# Design review of a minibinder against a PqqD family protein

The target is a PqqD family protein from Alphaproteobacteria.

Target sequence: MSPSASTHTPGPGRPVRLPIGKLPFVGVRRDGQLGFWVLPPQAEDADLRLAGRTYAAWFLLYAEVNGQAAARDLLDRIEREMPSRYARLDRAFLAEIGDRGYALSAA

Starting binder: SRERYRREVVAFAREWGGEFGIPSDVVEAAIAEVLEEVDGLYNPRHPVRQQFRSQEVIARVALRNLREARRR

Co-folded model of the target and the binder:
Amino acid sequence: MSPSASTHTPGPGRPVRLPIGKLPFVGVRRDGQLGFWVLPPQAEDADLRLAGRTYAAWFLLYAEVNGQAAARDLLDRIEREMPSRYARLDRAFLAEIGDRGYALSAA
Amino acid sequence: SRERYRREVVAFAREWGGEFGIPSDVVEAAIAEVLEEVDGLYNPRHPVRQQFRSQEVIARVALRNLREARRR
Repeated sequence: MSPSASTHTPGPGRPVRLPIGKLPFVGVRRDGQLGFWVLPPQAEDADLRLAGRTYAAWFLLYAEVNGQAAARDLLDRIEREMPSRYARLDRAFLAEIGDRGYALSAA
Repeated sequence: SRERYRREVVAFAREWGGEFGIPSDVVEAAIAEVLEEVDGLYNPRHPVRQQFRSQEVIARVALRNLREARRR
């Protein structure tokens, strides 16, 4: 669920972008404000590395659709909201985007 | 069942692609690839893991196809 994508699209003649609020790790925090690293509860036997890699794949898709500046801004917001309750998931996410996403910016 | 799983994957990918504005040809190619792997992805003993694996494959194939389209 996202507050941005279901109510209004950008005006005519603008490219459709992957909405930030449709990402699986973007959600509403306990205080009612939008958060950029709000993870759903993970099952007791969850494969946290797989979950982190999956979220990274969605982030990388967001970056491809919306461009490097939007991706950098989102990542900065994500990192400010880390750590989550799931450290292994956080690490898997960051490792995967480092291998794939940051190769575009520099070694 | 395996048939139900297939329908859920297709529904998820189409809803996801539409919500995120992903070109439909990219989404349909990702669906086709995931459906060819259904037997390897279907795991009713570990449904959350099954879900993450299919989501990861869809996202990775979509990203690959978008990058290829940009270079062609």

However plausible, the structures and binding effects described here are computed predictions, not measurements.

Step 1. Our calculations indicate that L63I disfavors complex formation, so the starting design remains the incumbent. Binder L63, on helix 3, rests against target L60, L61 and E64, whereas the isoleucine variant cannot be placed reliably on the target. Both side chains are hydrophobic and equal in size, which suggests that branching next to the backbone suits this helical site poorly.

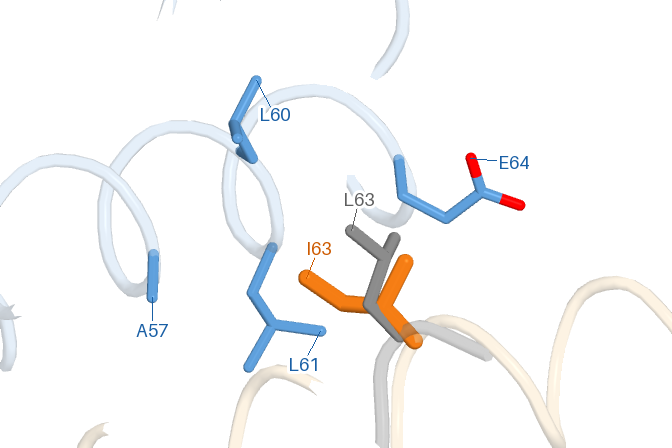
L63I near target A57, L60, L61 and E64, with the old side chain in gray, the new one in orange and target residues in blue. In every panel, a dashed line is a polar contact in that particular model; the discussion ignores those that don't recur across predictions.

Step 2. All told, the E56S variant is predicted to bind more weakly than the incumbent. Binder E56, on helix 3, lies against target R53 and T54 and forms a salt bridge with that arginine. Serine has neither the reach nor the charge, which may be why no dependable binding mode emerges.

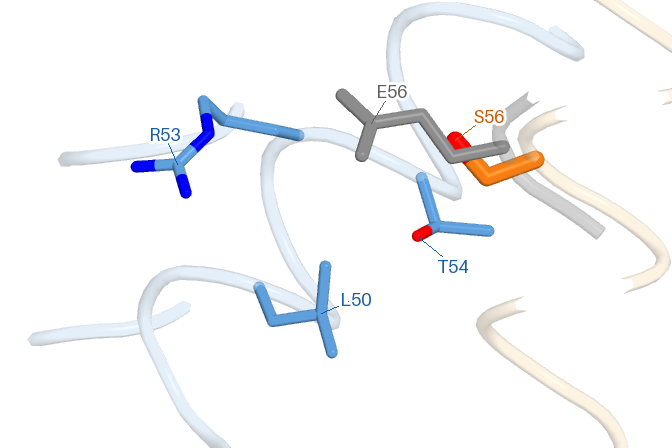
E56S beside target L50, R53 and T54.

Step 3. Per the model, binding after Q55F moves downward relative to the incumbent. Binder Q55, on helix 3, only grazes target T54 and W58, yet phenylalanine leaves the complex uncertain. Such light contacts do not explain the loss.

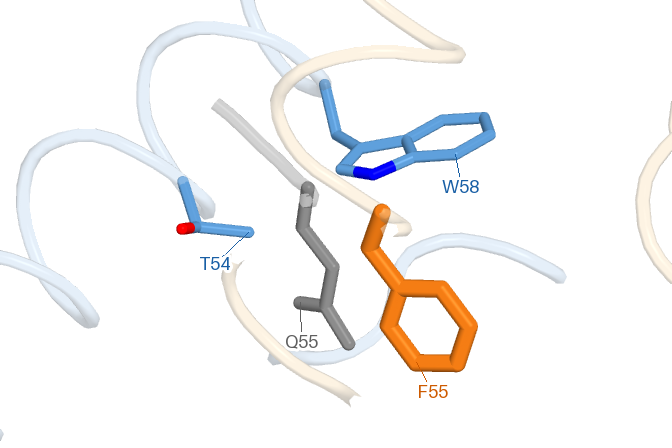
Q55F with target T54 and W58.

Step 4. With R70W, predicted binding comes out weaker than for the incumbent. Near the end of helix 3, binder R70 leans on target E64, pairs with its charge and hydrogen-bonds to its backbone. Tryptophan cannot supply the charge pairing, a possible reason the variant finds no convincing position.

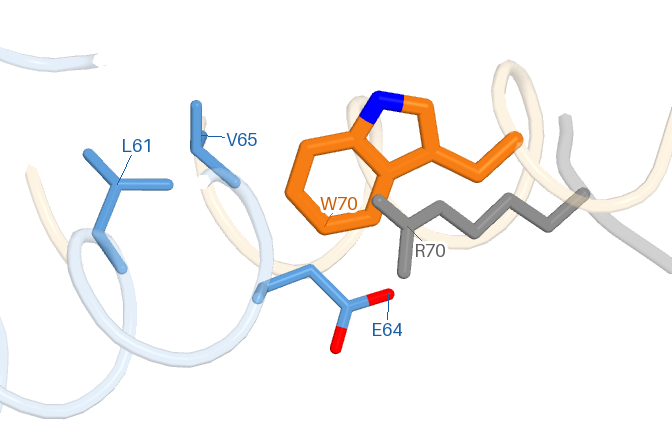
R70W near target L61, E64 and V65, with the variant laid onto the earlier design's pose.

Step 5. The short version for Q55I: likely worse binding in the model. Where glutamine brushes target T54 and W58, isoleucine gives no trustworthy arrangement to inspect. An aromatic and an aliphatic replacement both lose ground, hinting that this position does not reward hydrophobic side chains.

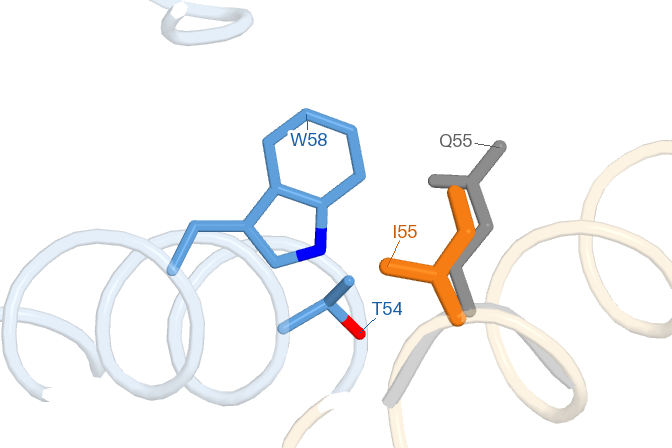
Q55I with target T54 and W58, the variant superimposed on the earlier design's pose.

Step 6. Our calculations indicate that I22D is about neutral toward complex formation, and the incumbent stays. Binder I22 sits in a loop and skims target L61 and V65, while aspartate makes no lasting contact. The binder shifts, and its F20 leaves target L18, P19 and K22. Meanwhile binder W16 meets target L18, binder L66 meets target V65, and binder Q55 gains a backbone hydrogen bond to target W58. These changes may roughly cancel.

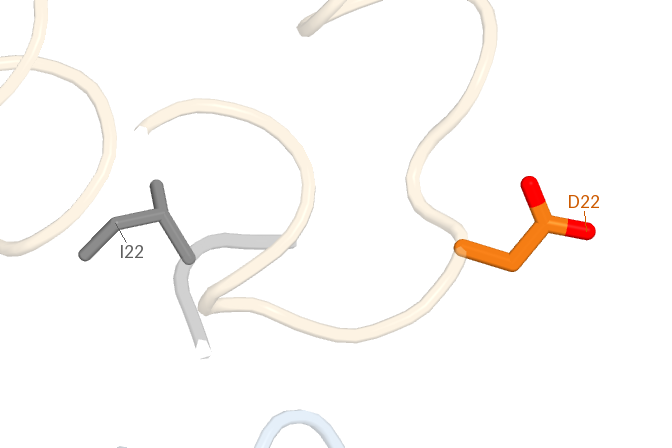
I22D, with the old binder laid onto the new pose and no target residue near enough to draw.

Step 7. All told, the E56I variant is expected to bind more weakly than the incumbent. Isoleucine offers nonpolar surface but cannot replace the salt bridge to target R53, and the variant's placement is unreliable. Hydrophobic bulk appears to be no substitute for glutamate beside target R53 and T54.

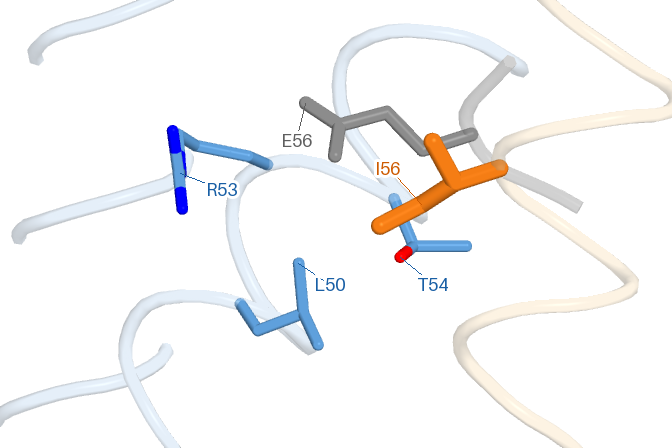
E56I beside target L50, R53 and T54.

Step 8. Per the model, E56D moves binding downward from the incumbent, and no well-defined complex results. Aspartate keeps the negative charge, so charge alone seems insufficient. Taken with serine and isoleucine, this suggests that glutamate's reach toward target R53 and T54, or its greater tendency to form a helix, matters.

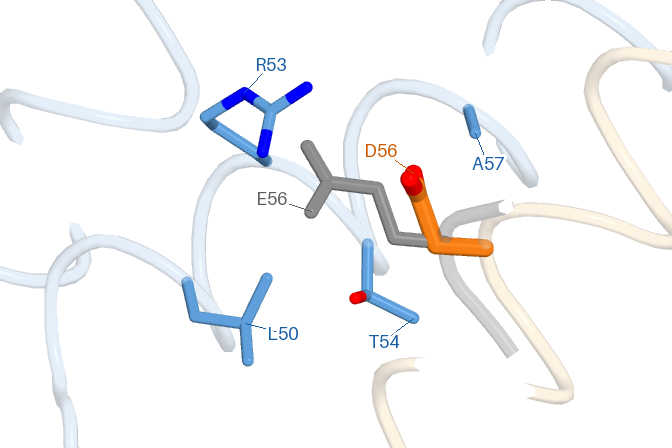
E56D among target L50, R53, T54 and A57.

Step 9. With A62L, predicted binding comes out far stronger, and this variant becomes the incumbent. On binder helix 3, both alanine and leucine touch target L61, but the larger side chain probably covers it more fully. The pose also shifts, bringing binder F20 against target L61, Y62 and V65 and away from target K22. Two salt bridges disappear, binder E19 to target K22 and binder E56 to target R53. The added hydrophobic packing appears to outweigh them.

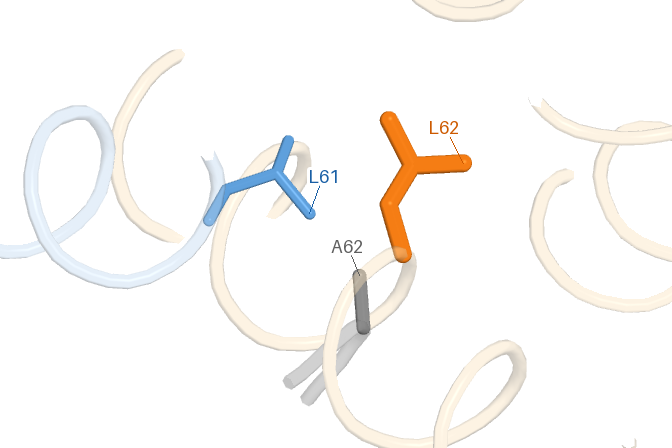
A62L next to target L61.

Step 10. The short version for A59Y: far worse predicted binding than the new incumbent. Binder A59, on helix 3, nestles against target A57 and W58, and with tyrosine the model cannot settle on a complex. The likely cause is crowding, with a large ring forced into a space suited to a methyl group.

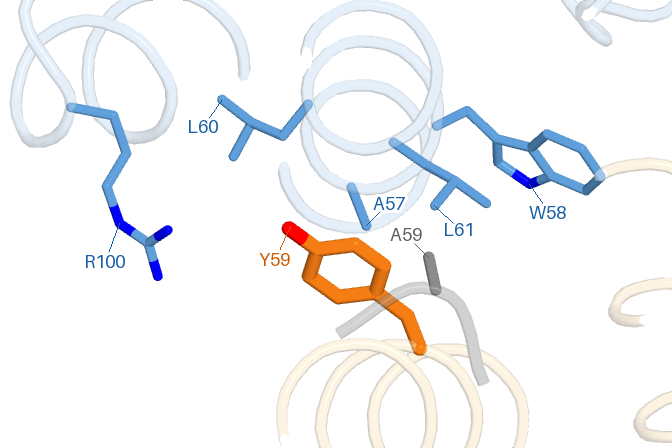
A59Y among target A57, W58, L60, L61 and R100.

Step 11. Our calculations indicate that L63R favors complex formation, making A62L+L63R the incumbent. Arginine preserves leucine's contacts with target L60, L61 and E64 and adds a salt bridge to that glutamate, despite the nearby positive charge of target R100. Elsewhere, binder L66 gains target V65 and binder F20 loses target Y62. Unlike isoleucine, arginine is unbranched near the backbone, and its long stem seems able to pack while its tip pairs with the acid.

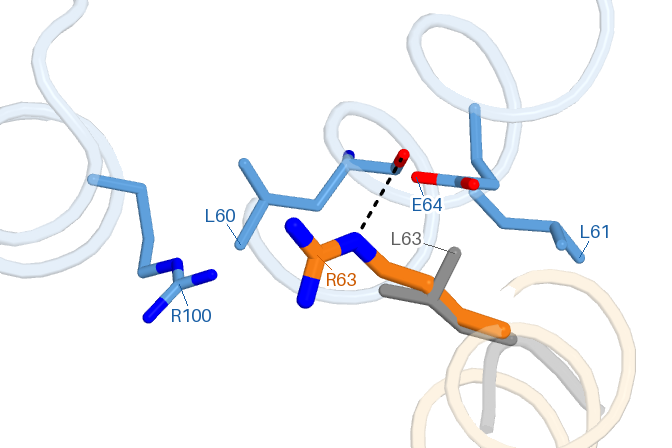
L63R with target L60, L61, E64 and R100.

Step 12. All told, the E8V variant is predicted to bind about as well as the incumbent, and the edit is not kept. Neither side chain at this helix 1 position contacts the target consistently. A shift in pose returns binder F20 to target Y62 but breaks the salt bridge from binder R63 to target E64, perhaps an even trade.

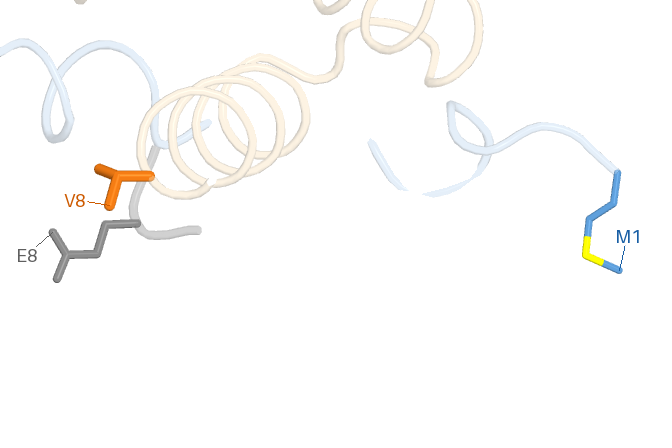
E8V with target M1.

Step 13. Per the model, binding after F20E falls steeply relative to the incumbent. Binder F20, on helix 1, lies against target L18 and P19, and the glutamate variant has no credible docked arrangement. Putting a carboxylate against this nonpolar surface probably sacrifices packing and carries a cost for stripping water from the charge.

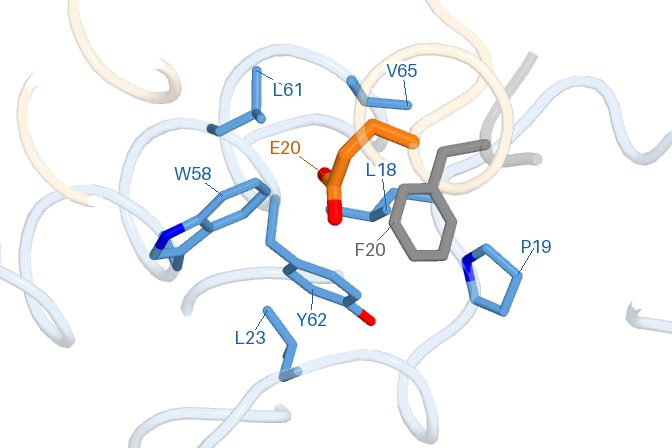
F20E near target L18, P19, L23, W58, L61, Y62 and V65, with the variant laid onto the earlier design's pose.

Step 14. With W16M, computed binding comes out stronger, and the incumbent becomes W16M+A62L+L63R. Methionine on binder helix 1 touches target K22 and W58 just as tryptophan does, while binder F20 regains target Y62. A slimmer, more flexible side chain may let that phenylalanine, one helical turn away, seat better.

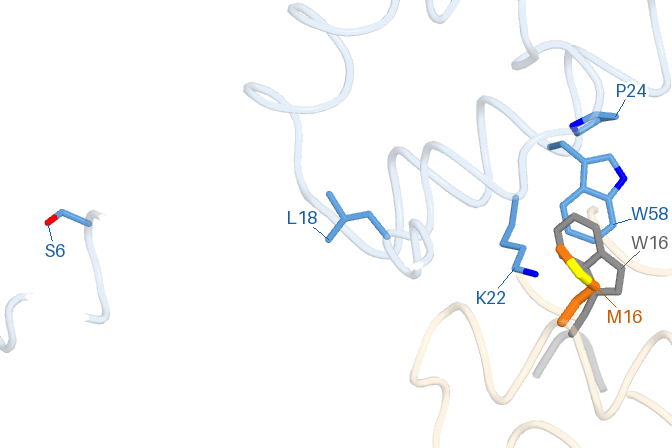
W16M among target S6, L18, K22, P24 and W58.

Step 15. The short version for F20R: likely worse binding than the incumbent, by prediction. Binder F20 now fills a patch formed by target L23, W58, L61, Y62 and V65, whereas arginine reaches only target L18 and V65. The salt bridges from binder E19 to target K22 and from binder E56 to target R53 return, apparently without compensating. With either charge disfavored, this site seems to call for a hydrophobic side chain.

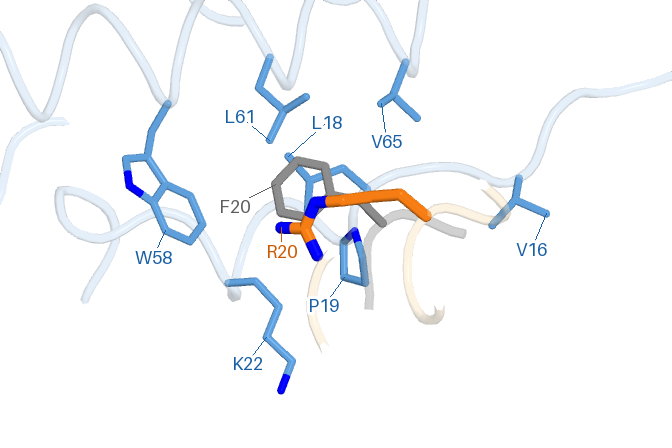
F20R among target V16, L18, P19, K22, W58, L61 and V65.

Step 16. Our calculations indicate that F52Y is roughly neutral toward complex formation, so the incumbent keeps phenylalanine. Either ring, on binder helix 3, sits against target L50, A51, T54 and Y55, with a backbone hydrogen bond to that threonine. Tyrosine adds hydrogen bonds to target Q42 and Y55, which may merely replace bonds to water.

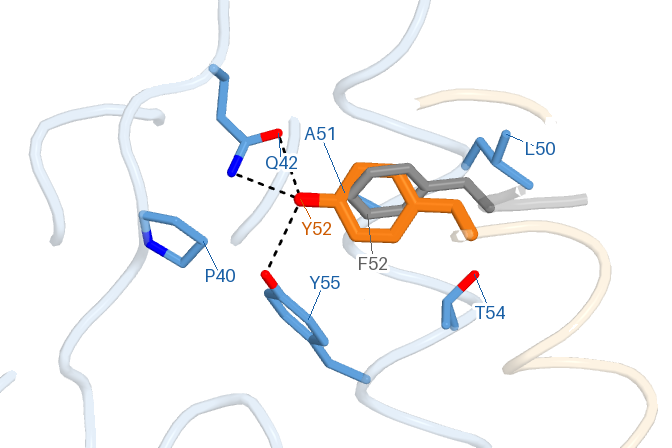
F52Y with target P40, Q42, L50, A51, T54 and Y55.

Step 17. All told, the Q55V variant is modelled to bind more weakly than the incumbent. Valine presses against target T54 and W58 but lacks the backbone hydrogen bond to that tryptophan seen with glutamine. Binder R49 gains target L50, while binder M16 loses target K22 and binder I58 loses target W58. As with phenylalanine and isoleucine, a hydrophobic replacement here may disturb how the binder sits.

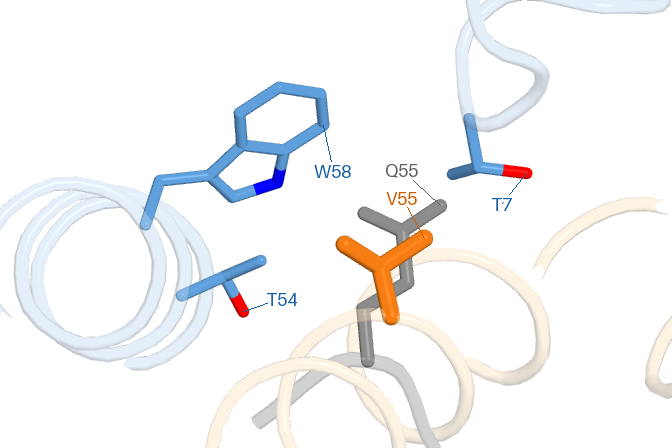
Q55V with target T7, T54 and W58.

The best design overall is W16M+A62L+L63R, which is predicted to bind far more strongly than the start and has a confidently modelled interface.

Final binder: SRERYRREVVAFAREMGGEFGIPSDVVEAAIAEVLEEVDGLYNPRHPVRQQFRSQEVIARVLRRNLREARRR

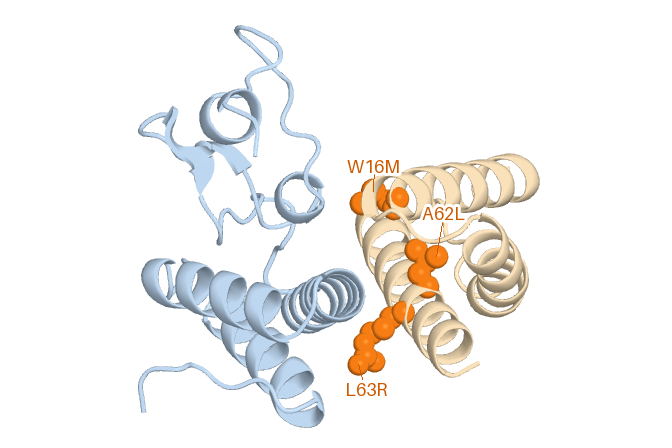
The final complex, with the target in pale blue, the binder in pale orange and the side chains that differ from the start as orange spheres.

The predictions favor a binder that covers the hydrophobic surface around target W58, L61, Y62 and V65 using helices 1 and 3. On the binder, that means leucine at 62 against target L61, a large nonpolar side chain such as phenylalanine at 20, methionine over tryptophan at 16, and a small residue at 59. Binder position 52 covers the patch around target L50 and Y55 and accepts phenylalanine or tyrosine.

Among the binder's polar residues, the predictions favor arginine at 63 and 70 facing target E64, glutamine at 55 and glutamate at 56. The preferences at 56 and 70 come from the starting design, and neither residue keeps its salt bridge in the final complex. The edits to avoid are a charge at 20, a bulky ring at 59, hydrophobic replacements at 55, isoleucine at 63, tryptophan at 70, and shorter or nonpolar side chains at 56. Extra polar contacts do not reliably raise predicted binding, and they appear most useful when the hydrophobic packing stays largely intact.